User: How does a small helical binder grip a surface where aromatic side chains, which favor burial, sit among charged and polar ones that favor water? That is the problem at this mostly helical site on baseplate assembly protein W, from an unclassified Caudoviricetes virus.

The target sequence: MQYYVYSDINQSLKSNYVYDIDSIKQSIISILTTSKNTRLFLADFGSNLEDLLFEPMTEALAFQMYNEIVEAIYRWEPRVILDTSRSSVDPDYDNHIYRVYLVFEVVGLGDDRFEQVIGLSK

The starting binder, 69 residues long: SRKEELMERLRSLAEEVAKTGDPEALEEAKRVYQQSLDLMPKITSEEQFNELIEAIDGAKRAIQEARSQ

Here is the predicted structure of the unmutated complex.
């Protein structure tokens, strides 16, 4: 599985939190890009996204990927409260990339919103 | 837990929709999915939760029945 991390869209809003937020963003990437059963001590860690990337790209598959992402973040990154109304998985058929748009709050940091954009491809 | 059961039902719905390729089924599943996530924090009774689960299961059954015809 290949992945791309795009620049923060709202970087100016997050300068006071860069250190802790970068750690959380790295955790999210690890959760989404690690296939389950690949770690010795936490076999359930990660997501099933790699298997889905072998299927033909469709809107229905993007929806299934979105479901997997929401569940994986809920299970493995409890510091994050995902904004599911603003988050999405959008297929880019021309580039064969699923664009993952994550909008979230961080527990204990008030109601500030953070964004992460990740491209996923096989 | 209720959230785990909800997520399991929503995963099953998404899997069924992916098998169909039907655009109308996909749009209905998206509505049911987002409504479920919006309502879960607001549920205060087992009856309300069971109504939500039944709505998800009903959508899944409708997709399965359409595929078998």
């Amino acid at each position: 599985m290949q992945y791309y991390v795009y620049s923060d869209i709202n970087q100016s809003l997050k300068s006071n939190y860069v250190y802790d937020i970068d750690s959380i963003k790295q955790s999210i990437i690890s959760i989404l890009t690690t296939s389950k059963n690949t770690r010795l001590f936490l076999a359930d860690f990660g997501s099933n996204l790699e298997d889905l990337l072998f299927e033909p790209m469709t809107e229905a598959l993007a929806f299934q990927m979105y479901n997997e992402i929401v569940e994986a973040i809920y299970r493995w990154e409890p510091r994050v409260i995902l904004d599911t109304s603003r988050s999405s998985v959008d297929p880019d058929y021309d580039n064969h990339i699923y664009r993952v748009y994550l909008v979230f709050e961080v527990v204990g940091l008030g109601d500030d919103r953070f964004e992460q954009v990740i491209g996923l491809s096989k | 837990s209720r959230k785990e059961e909800l997520m399991e039902r929503l995963r099953s719905l998404a899997e069924e929709v992916a098998k169909t390729g039907d655009p109308e089924a996909l749009e209905e599943a998206k509505r049911v999915y987002q409504q479920s996530l919006d309502l879960m924090p607001k549920i205060t009774s087992e009856e309300q939760f069971n109504e939500l689960i039944e709505a998800i299961d009903g959508a899944k059954r409708a997709i399965q029945e359409a595929r078998s015809q």

Reply: Nothing here is measured in a lab; structures and outcomes alike are computed predictions. The binder's helix 1 lies along target F63 to Y74, while helix 2 meets target E59 to N67 and the loop residue T84. Each mutation is made in the binder and compared with the current lead, initially the starting design.

User: Would the L37Q design bind the target less well than the current lead?

Reply: Yes, it is predicted to bind far less well. Binder L37, on helix 2, packs against target T84, but with glutamine there is no reliable bound structure. A polar amide is probably a poor substitute for leucine's nonpolar surface at this edge of the site.

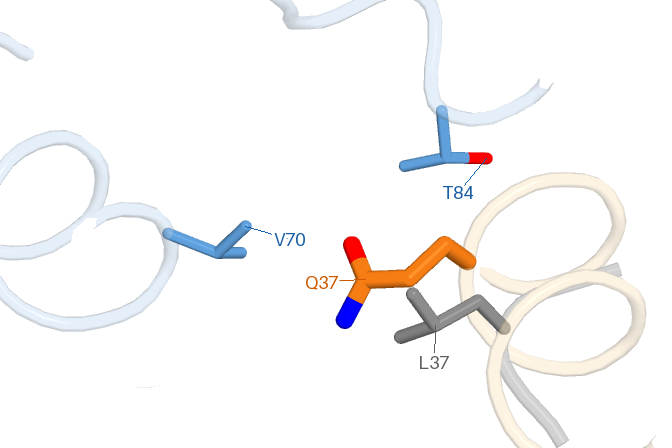
L37Q near target V70 and T84, with the old side chain gray, the new one orange and target residues blue. Dashes in these pictures mark polar contacts in a single prediction; the text goes by what most predictions agree on, which may be fewer bonds.

User: Quick sanity check on K30E: gain, loss, or wash?

Reply: A large predicted loss. Binder K30, on helix 2, rests against target F63, and the glutamate version has no dependable placement. Lysine's long carbon chain may cover the ring in a way that a shorter, acidic side chain cannot.

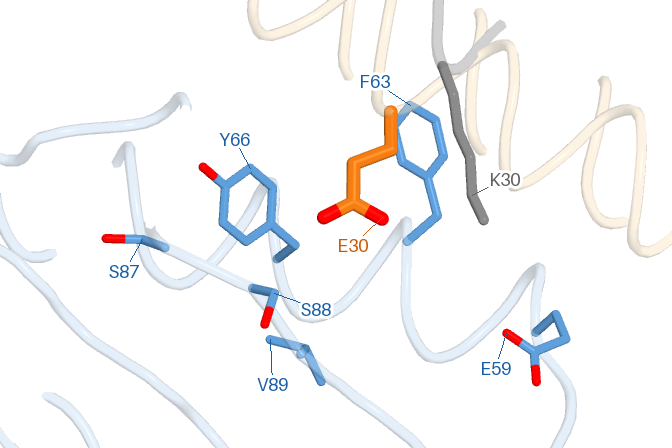
K30E laid onto the earlier design's pose, with target residues including E59, F63 and Y66.

User: Is R11K something I'd regret ordering, binding-wise?

Reply: Probably; predicted binding gets worse. Binder R11, on helix 1, forms salt bridges with target E68 and E71, though it also lies near the like-charged target K36. Lysine keeps the charge, yet leaves the binding mode uncertain. Arginine's reach and broad guanidinium group seem to matter too.

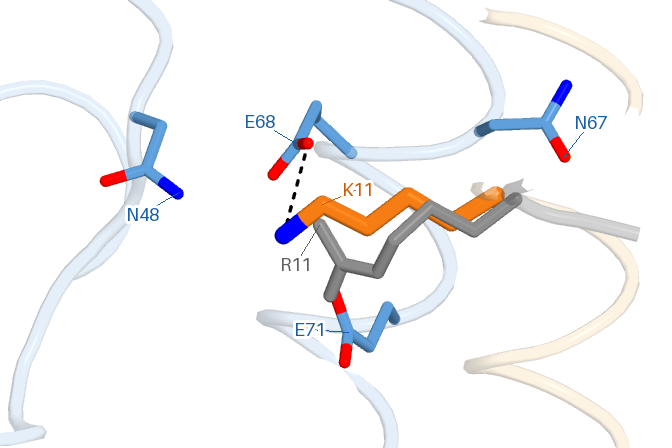
R11K with target N48, N67, E68 and E71.

User: Would A14F weaken binding relative to the current lead?

Reply: Yes, by a wide margin in the prediction. Binder A14, on helix 1, tucks against target F63, Q64 and N67. With phenylalanine no convincing complex emerges, probably because the helices approach too closely to admit a ring.

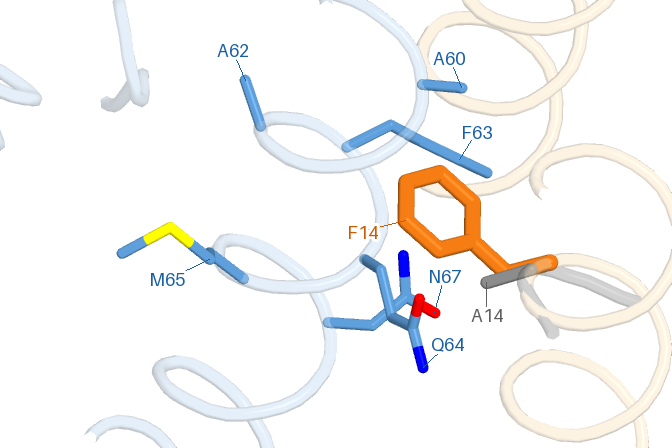
A14F laid onto the earlier design's pose, with target residues including F63, Q64 and N67.

User: And A14L: gain, loss, or wash?

Reply: A large computed loss. Leucine is smaller and more flexible than phenylalanine, but it also leaves no trustworthy arrangement in place of alanine's fit against target F63, Q64 and N67. Together, these mutations suggest there is room for little more than a methyl group.

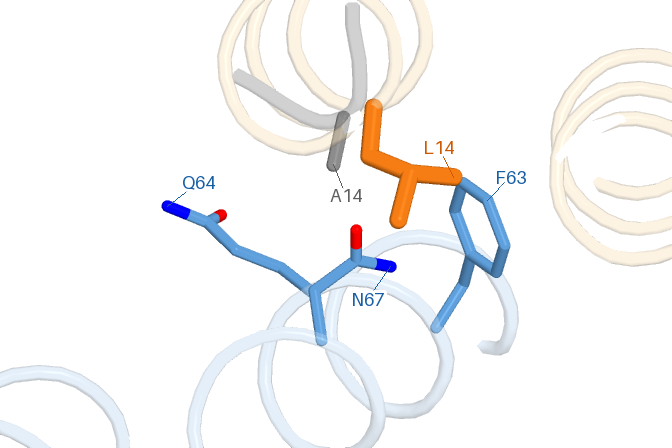
A14L laid onto the earlier design's pose, with target F63, Q64 and N67.

User: Would I regret ordering K30W?

Reply: Probably; expected binding drops sharply. Tryptophan could in principle stack on target F63, where binder K30 lies, but the design finds no secure placement. Since both an acid and a bulky ring fare badly, lysine's slender shape, its positive charge, or both may be needed.

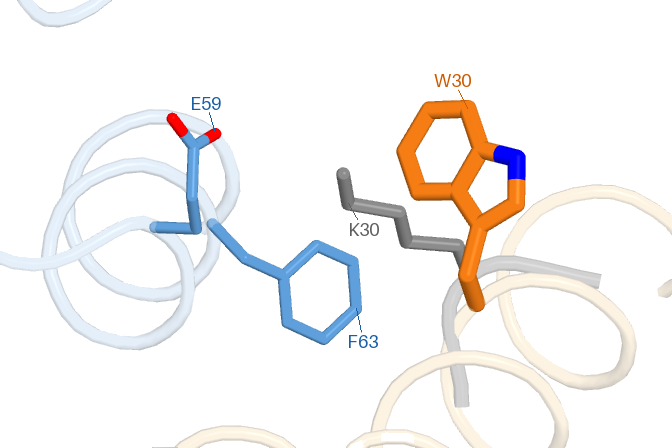
K30W laid onto the earlier design's pose, with target E59 and F63.

User: Would the E4L design bind less well than the current lead?

Reply: No, it is predicted to bind far better, and it becomes the current lead. Binder E4, early in helix 1, has no consistent contact, whereas leucine packs against target Y74 and R75. A tyrosine ring and an arginine's carbon chain offer nonpolar surface that leucine is well suited to cover.

Other contacts shift too. Binder E8 gains a salt bridge to target R75 while nearing the like-charged target E71, and binder R11 packs on target E68 and is no longer close to target K36. On helix 2, binder A29 loses its packing on target F63, and binder Q34 its hydrogen bond to target T84.

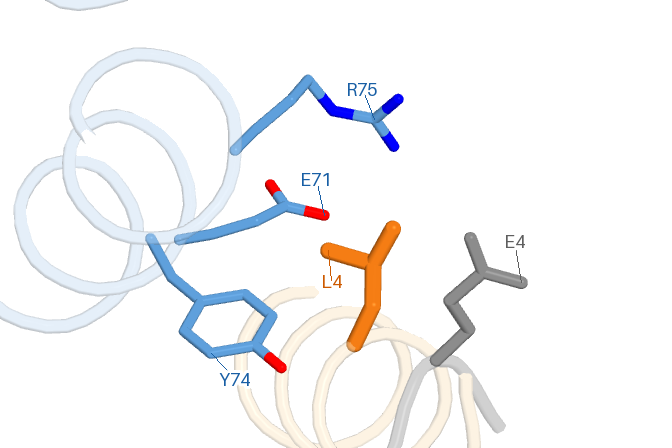
E4L with target E71, Y74 and R75.

User: Quick check on L26Y: gain, loss, or wash?

Reply: A large modelled loss. Binder L26, on helix 2, nestles against target E59, A60 and F63, and the tyrosine version cannot be placed with confidence. Its longer, rigid ring probably overfills a space that suits leucine.

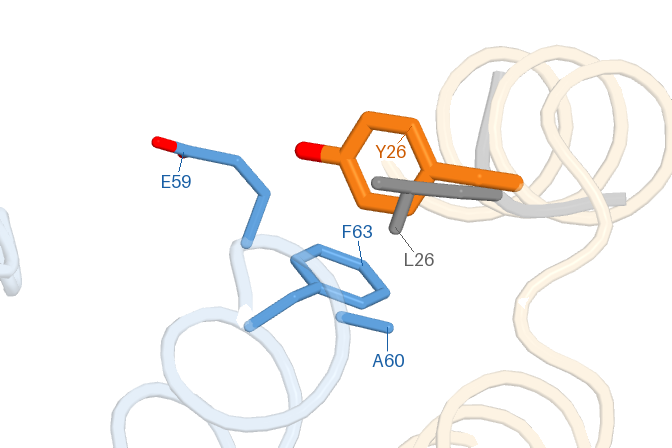
L26Y laid onto the earlier design's pose, with target E59, A60 and F63.

User: Is V17L an order I'd regret?

Reply: Probably; predicted binding is much worse. Binder V17, on helix 1, only grazes target A60, and with leucine the bound structure becomes uncertain. So faint a contact doesn't explain the drop, though leucine might disturb packing within the binder.

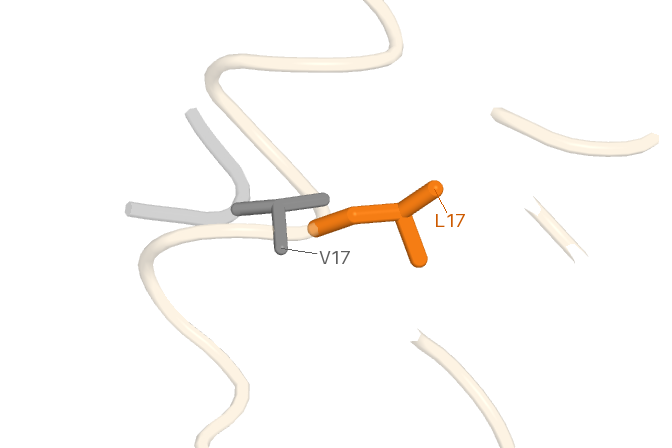
V17L, with no target residue close enough to be drawn.

User: Would A29L bind less well than the current lead?

Reply: Yes, far less well by prediction. Binder A29, on helix 2, just brushes target F63 in the current lead, and leucine yields no reliable complex. A light contact need not mean spare room: the larger side chain may crowd the ring or the binder's own residues around it.

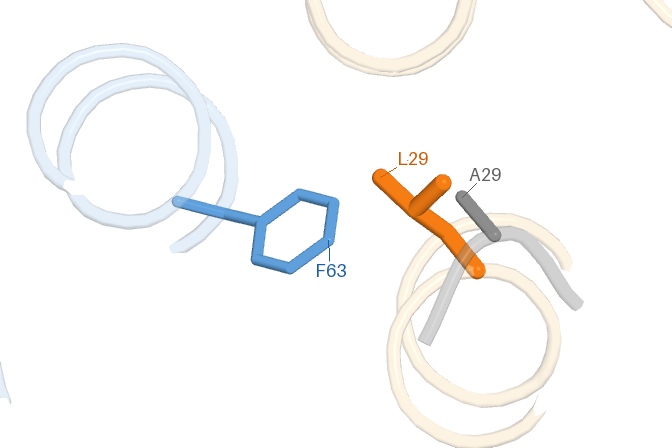
A29L laid onto the earlier design's pose, with target F63.

User: What about L4K: gain, loss, or wash?

Reply: A large predicted loss. Lysine makes no lasting contact where binder L4 packs on target Y74 and R75. Binder E8 loses its salt bridge to target R75, and binder R11 its packing on target E68. The earlier contacts of binder A29 and Q34 return without making up the difference. Like the original glutamate, lysine probably prefers water to this patch.

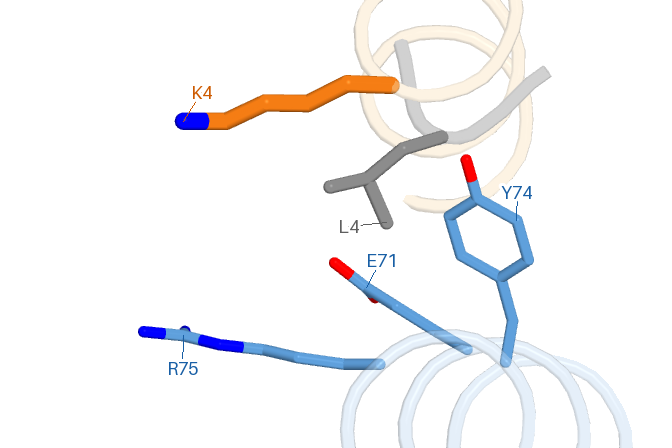
L4K with target E71, Y74 and R75.

User: Would I be sorry to order L4R?

Reply: Probably; computed binding falls steeply. Arginine can lie flat on aromatic rings, but here it only skims target Y74 and gives up leucine's contact with target R75. The salt bridge from binder E8 also goes, although binder A29 regains its packing on target F63. Charge repulsion from target R75 may contribute, but the acidic starting residue also trails leucine, so missing nonpolar packing is the likelier common cause.

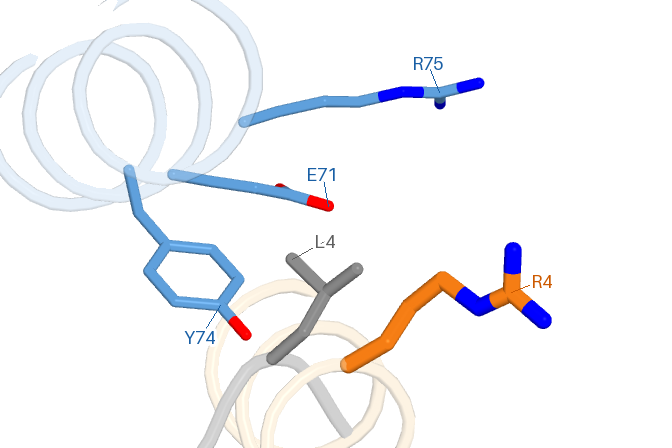
L4R with target E71, Y74 and R75.

User: Would the E15Y design hold the target less well than the current lead?

Reply: Yes, much less well in the prediction. Binder E15, on helix 1, lies against target Q64, and tyrosine leaves no well-defined binding mode. A bulky ring may fit poorly beside that polar side chain, though the contacts don't settle the cause.

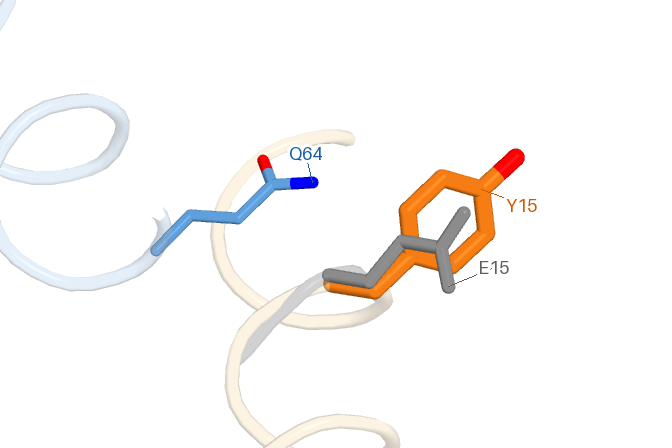
E15Y with target Q64.

User: Sanity check on R11Q: gain, loss, or wash?

Reply: A large expected loss. In the current lead, binder R11 packs along target N67, E68 and E71 and forms a salt bridge with E71. Glutamine still touches target N67 and E71 and adds a hydrogen bond to the backbone of N67, but loses the salt bridge and the E68 contact. A hydrogen bond from binder Y33 to target Y66 also disappears. Taken with R11K, this suggests that the acidic patch favors arginine's charge and shape together.

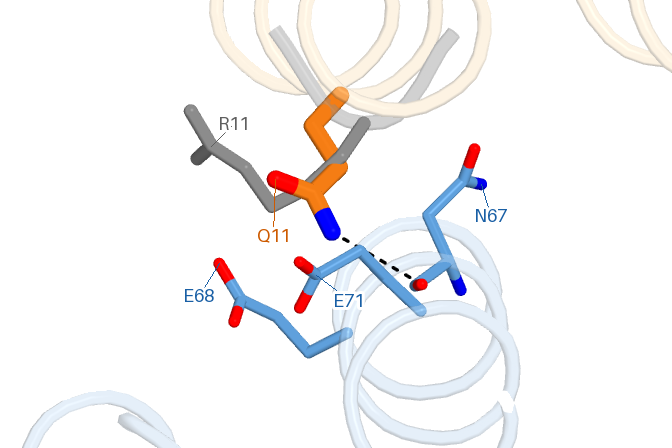
R11Q with target N67, E68 and E71.

User: Is E8P something I'd regret ordering?

Reply: Probably; predicted binding gets much worse. Binder E8 packs on target E71, despite their shared charge, and pairs with target R75. With proline there is no credible bound structure. Proline removes the charge and also tends to break helices, so damage to helix 1 could matter as much as the salt bridge.

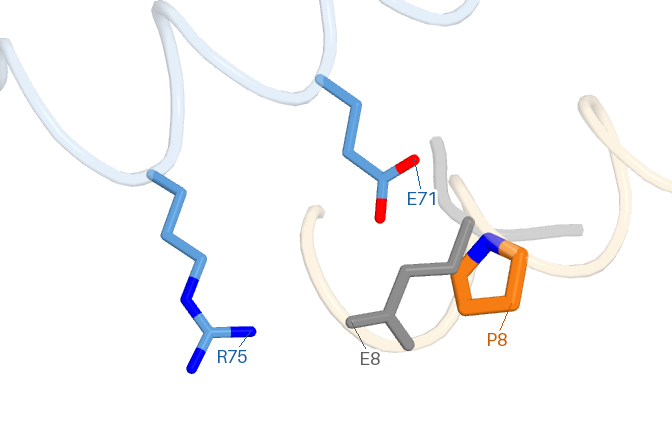
E8P with target E71 and R75.

User: Would E15D bind less well than the current lead?

Reply: Yes, it is modelled to bind far less well. Aspartate trades glutamate's packing on target Q64 for a hydrogen bond to it, and binder A14 loses its own contact with that residue. The charge is unchanged, so the shorter chain or aspartate's weaker helix preference may be responsible. With tyrosine also disfavored, glutamate's length and flexibility appear to suit this spot.

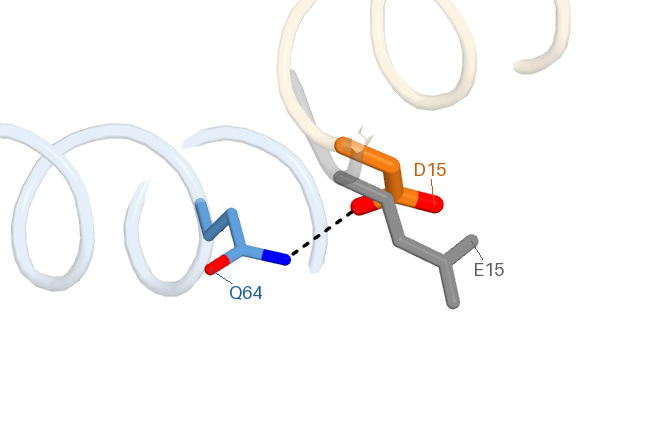
E15D with target Q64.

User: Quick check on M7L: gain, loss, or wash?

Reply: A predicted gain, and E4L+M7L becomes the current lead. At position 7 of binder helix 1, methionine and leucine both pack against target V70, E71 and Y74. Meanwhile binder A18 loses contact with target Q64, and the hydrogen bond from binder Y33 to target Y66 goes. These contacts don't explain the improvement, but leucine may fill the same space more snugly, with less flexibility to give up on binding.

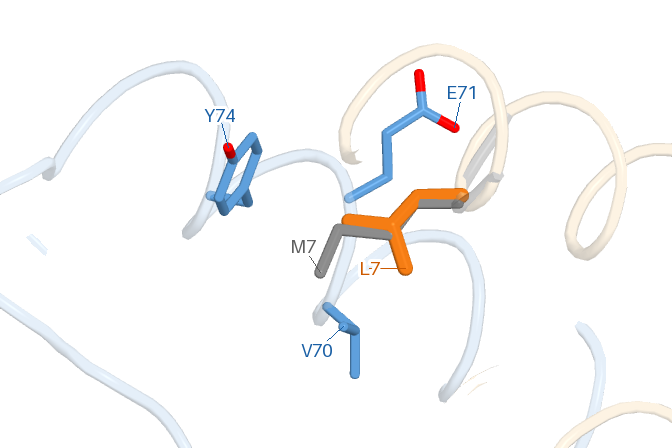
M7L with target V70, E71 and Y74.

User: Would I regret ordering L4N?

Reply: Probably; expected binding is far weaker. Asparagine keeps leucine's contact with target Y74 but not with R75, and binder E8 again loses its salt bridge to target R75. Asparagine is close to leucine in size and uncharged, which points to nonpolar character as the thing this position needs.

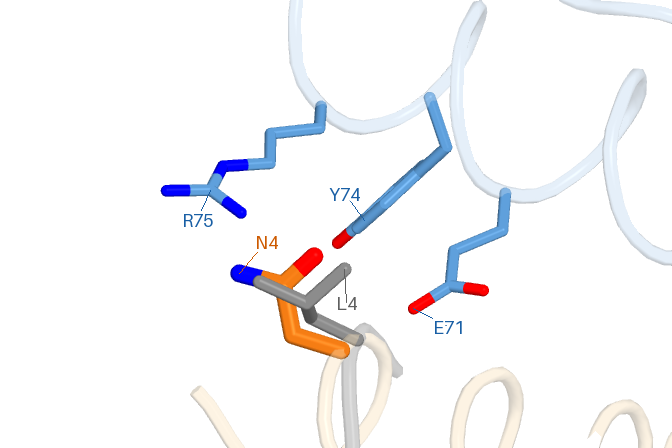
L4N with target E71, Y74 and R75.

User: Would the L7V design bind less well than the current lead?

Reply: Yes, far less well by prediction. Valine keeps the contact with target E71 but loses V70 and Y74, probably because it is shorter than either leucine or methionine. Binder R11 gains a salt bridge to target E68, binder A18 meets target Q64 again, and the hydrogen bond from binder Y33 to target Y66 returns, yet these do not compensate.

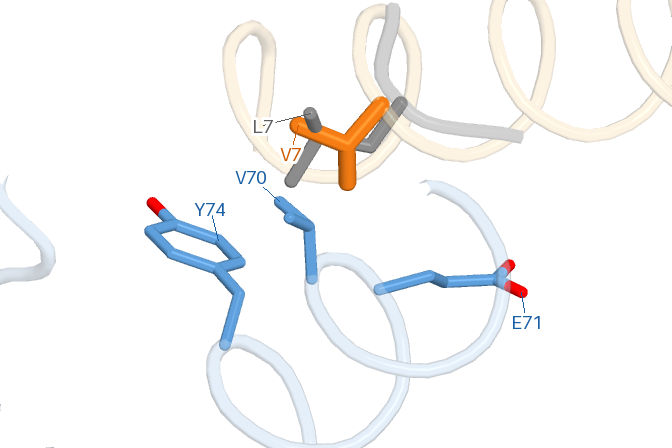
L7V with target V70, E71 and Y74.

User: Which design comes out best overall?

Reply: The E4L+M7L design, which has a confidently modelled interface and is predicted to bind far better than the start.

Its sequence: SRKLELLERLRSLAEEVAKTGDPEALEEAKRVYQQSLDLMPKITSEEQFNELIEAIDGAKRAIQEARSQ

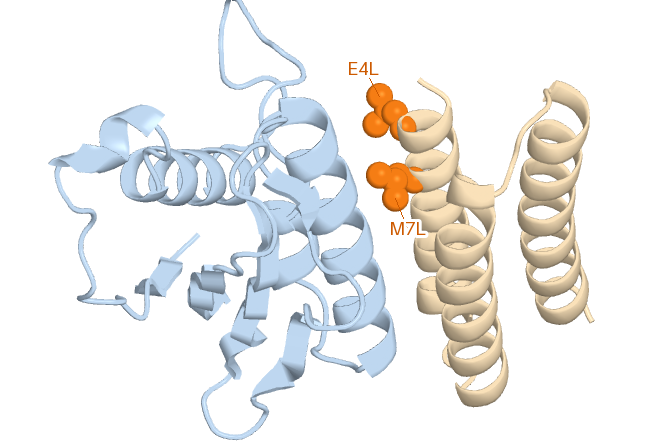
The whole final complex, with the target pale blue, the binder pale orange and the side chains changed by E4L+M7L as orange spheres.

User: So what does this target want from a binder?

Reply: The predictions favor nonpolar cover around target Y74. Leucine at binder position 4 spans target Y74 and R75, and leucine at position 7 reaches target V70, E71 and Y74. Beside them, they favor arginine at binder position 11 against target E68 and E71, and keeping binder E8, which pairs with target R75, and binder E15, which rests on target Q64.

Around target F63, they favor the existing fit: small alanines at binder positions 14 and 29, leucine at 26 and lysine at 30, with valine kept at 17 and leucine at 37 against target T84. Binder K3, A18 and Y33 also touch the target, but their preferences are untested.

The predictions argue against extra bulk near target F63, polar or charged residues at binder position 4, a shorter side chain at 7 or 15, and proline at 8. They also caution against trading close packing for an added hydrogen bond or salt bridge.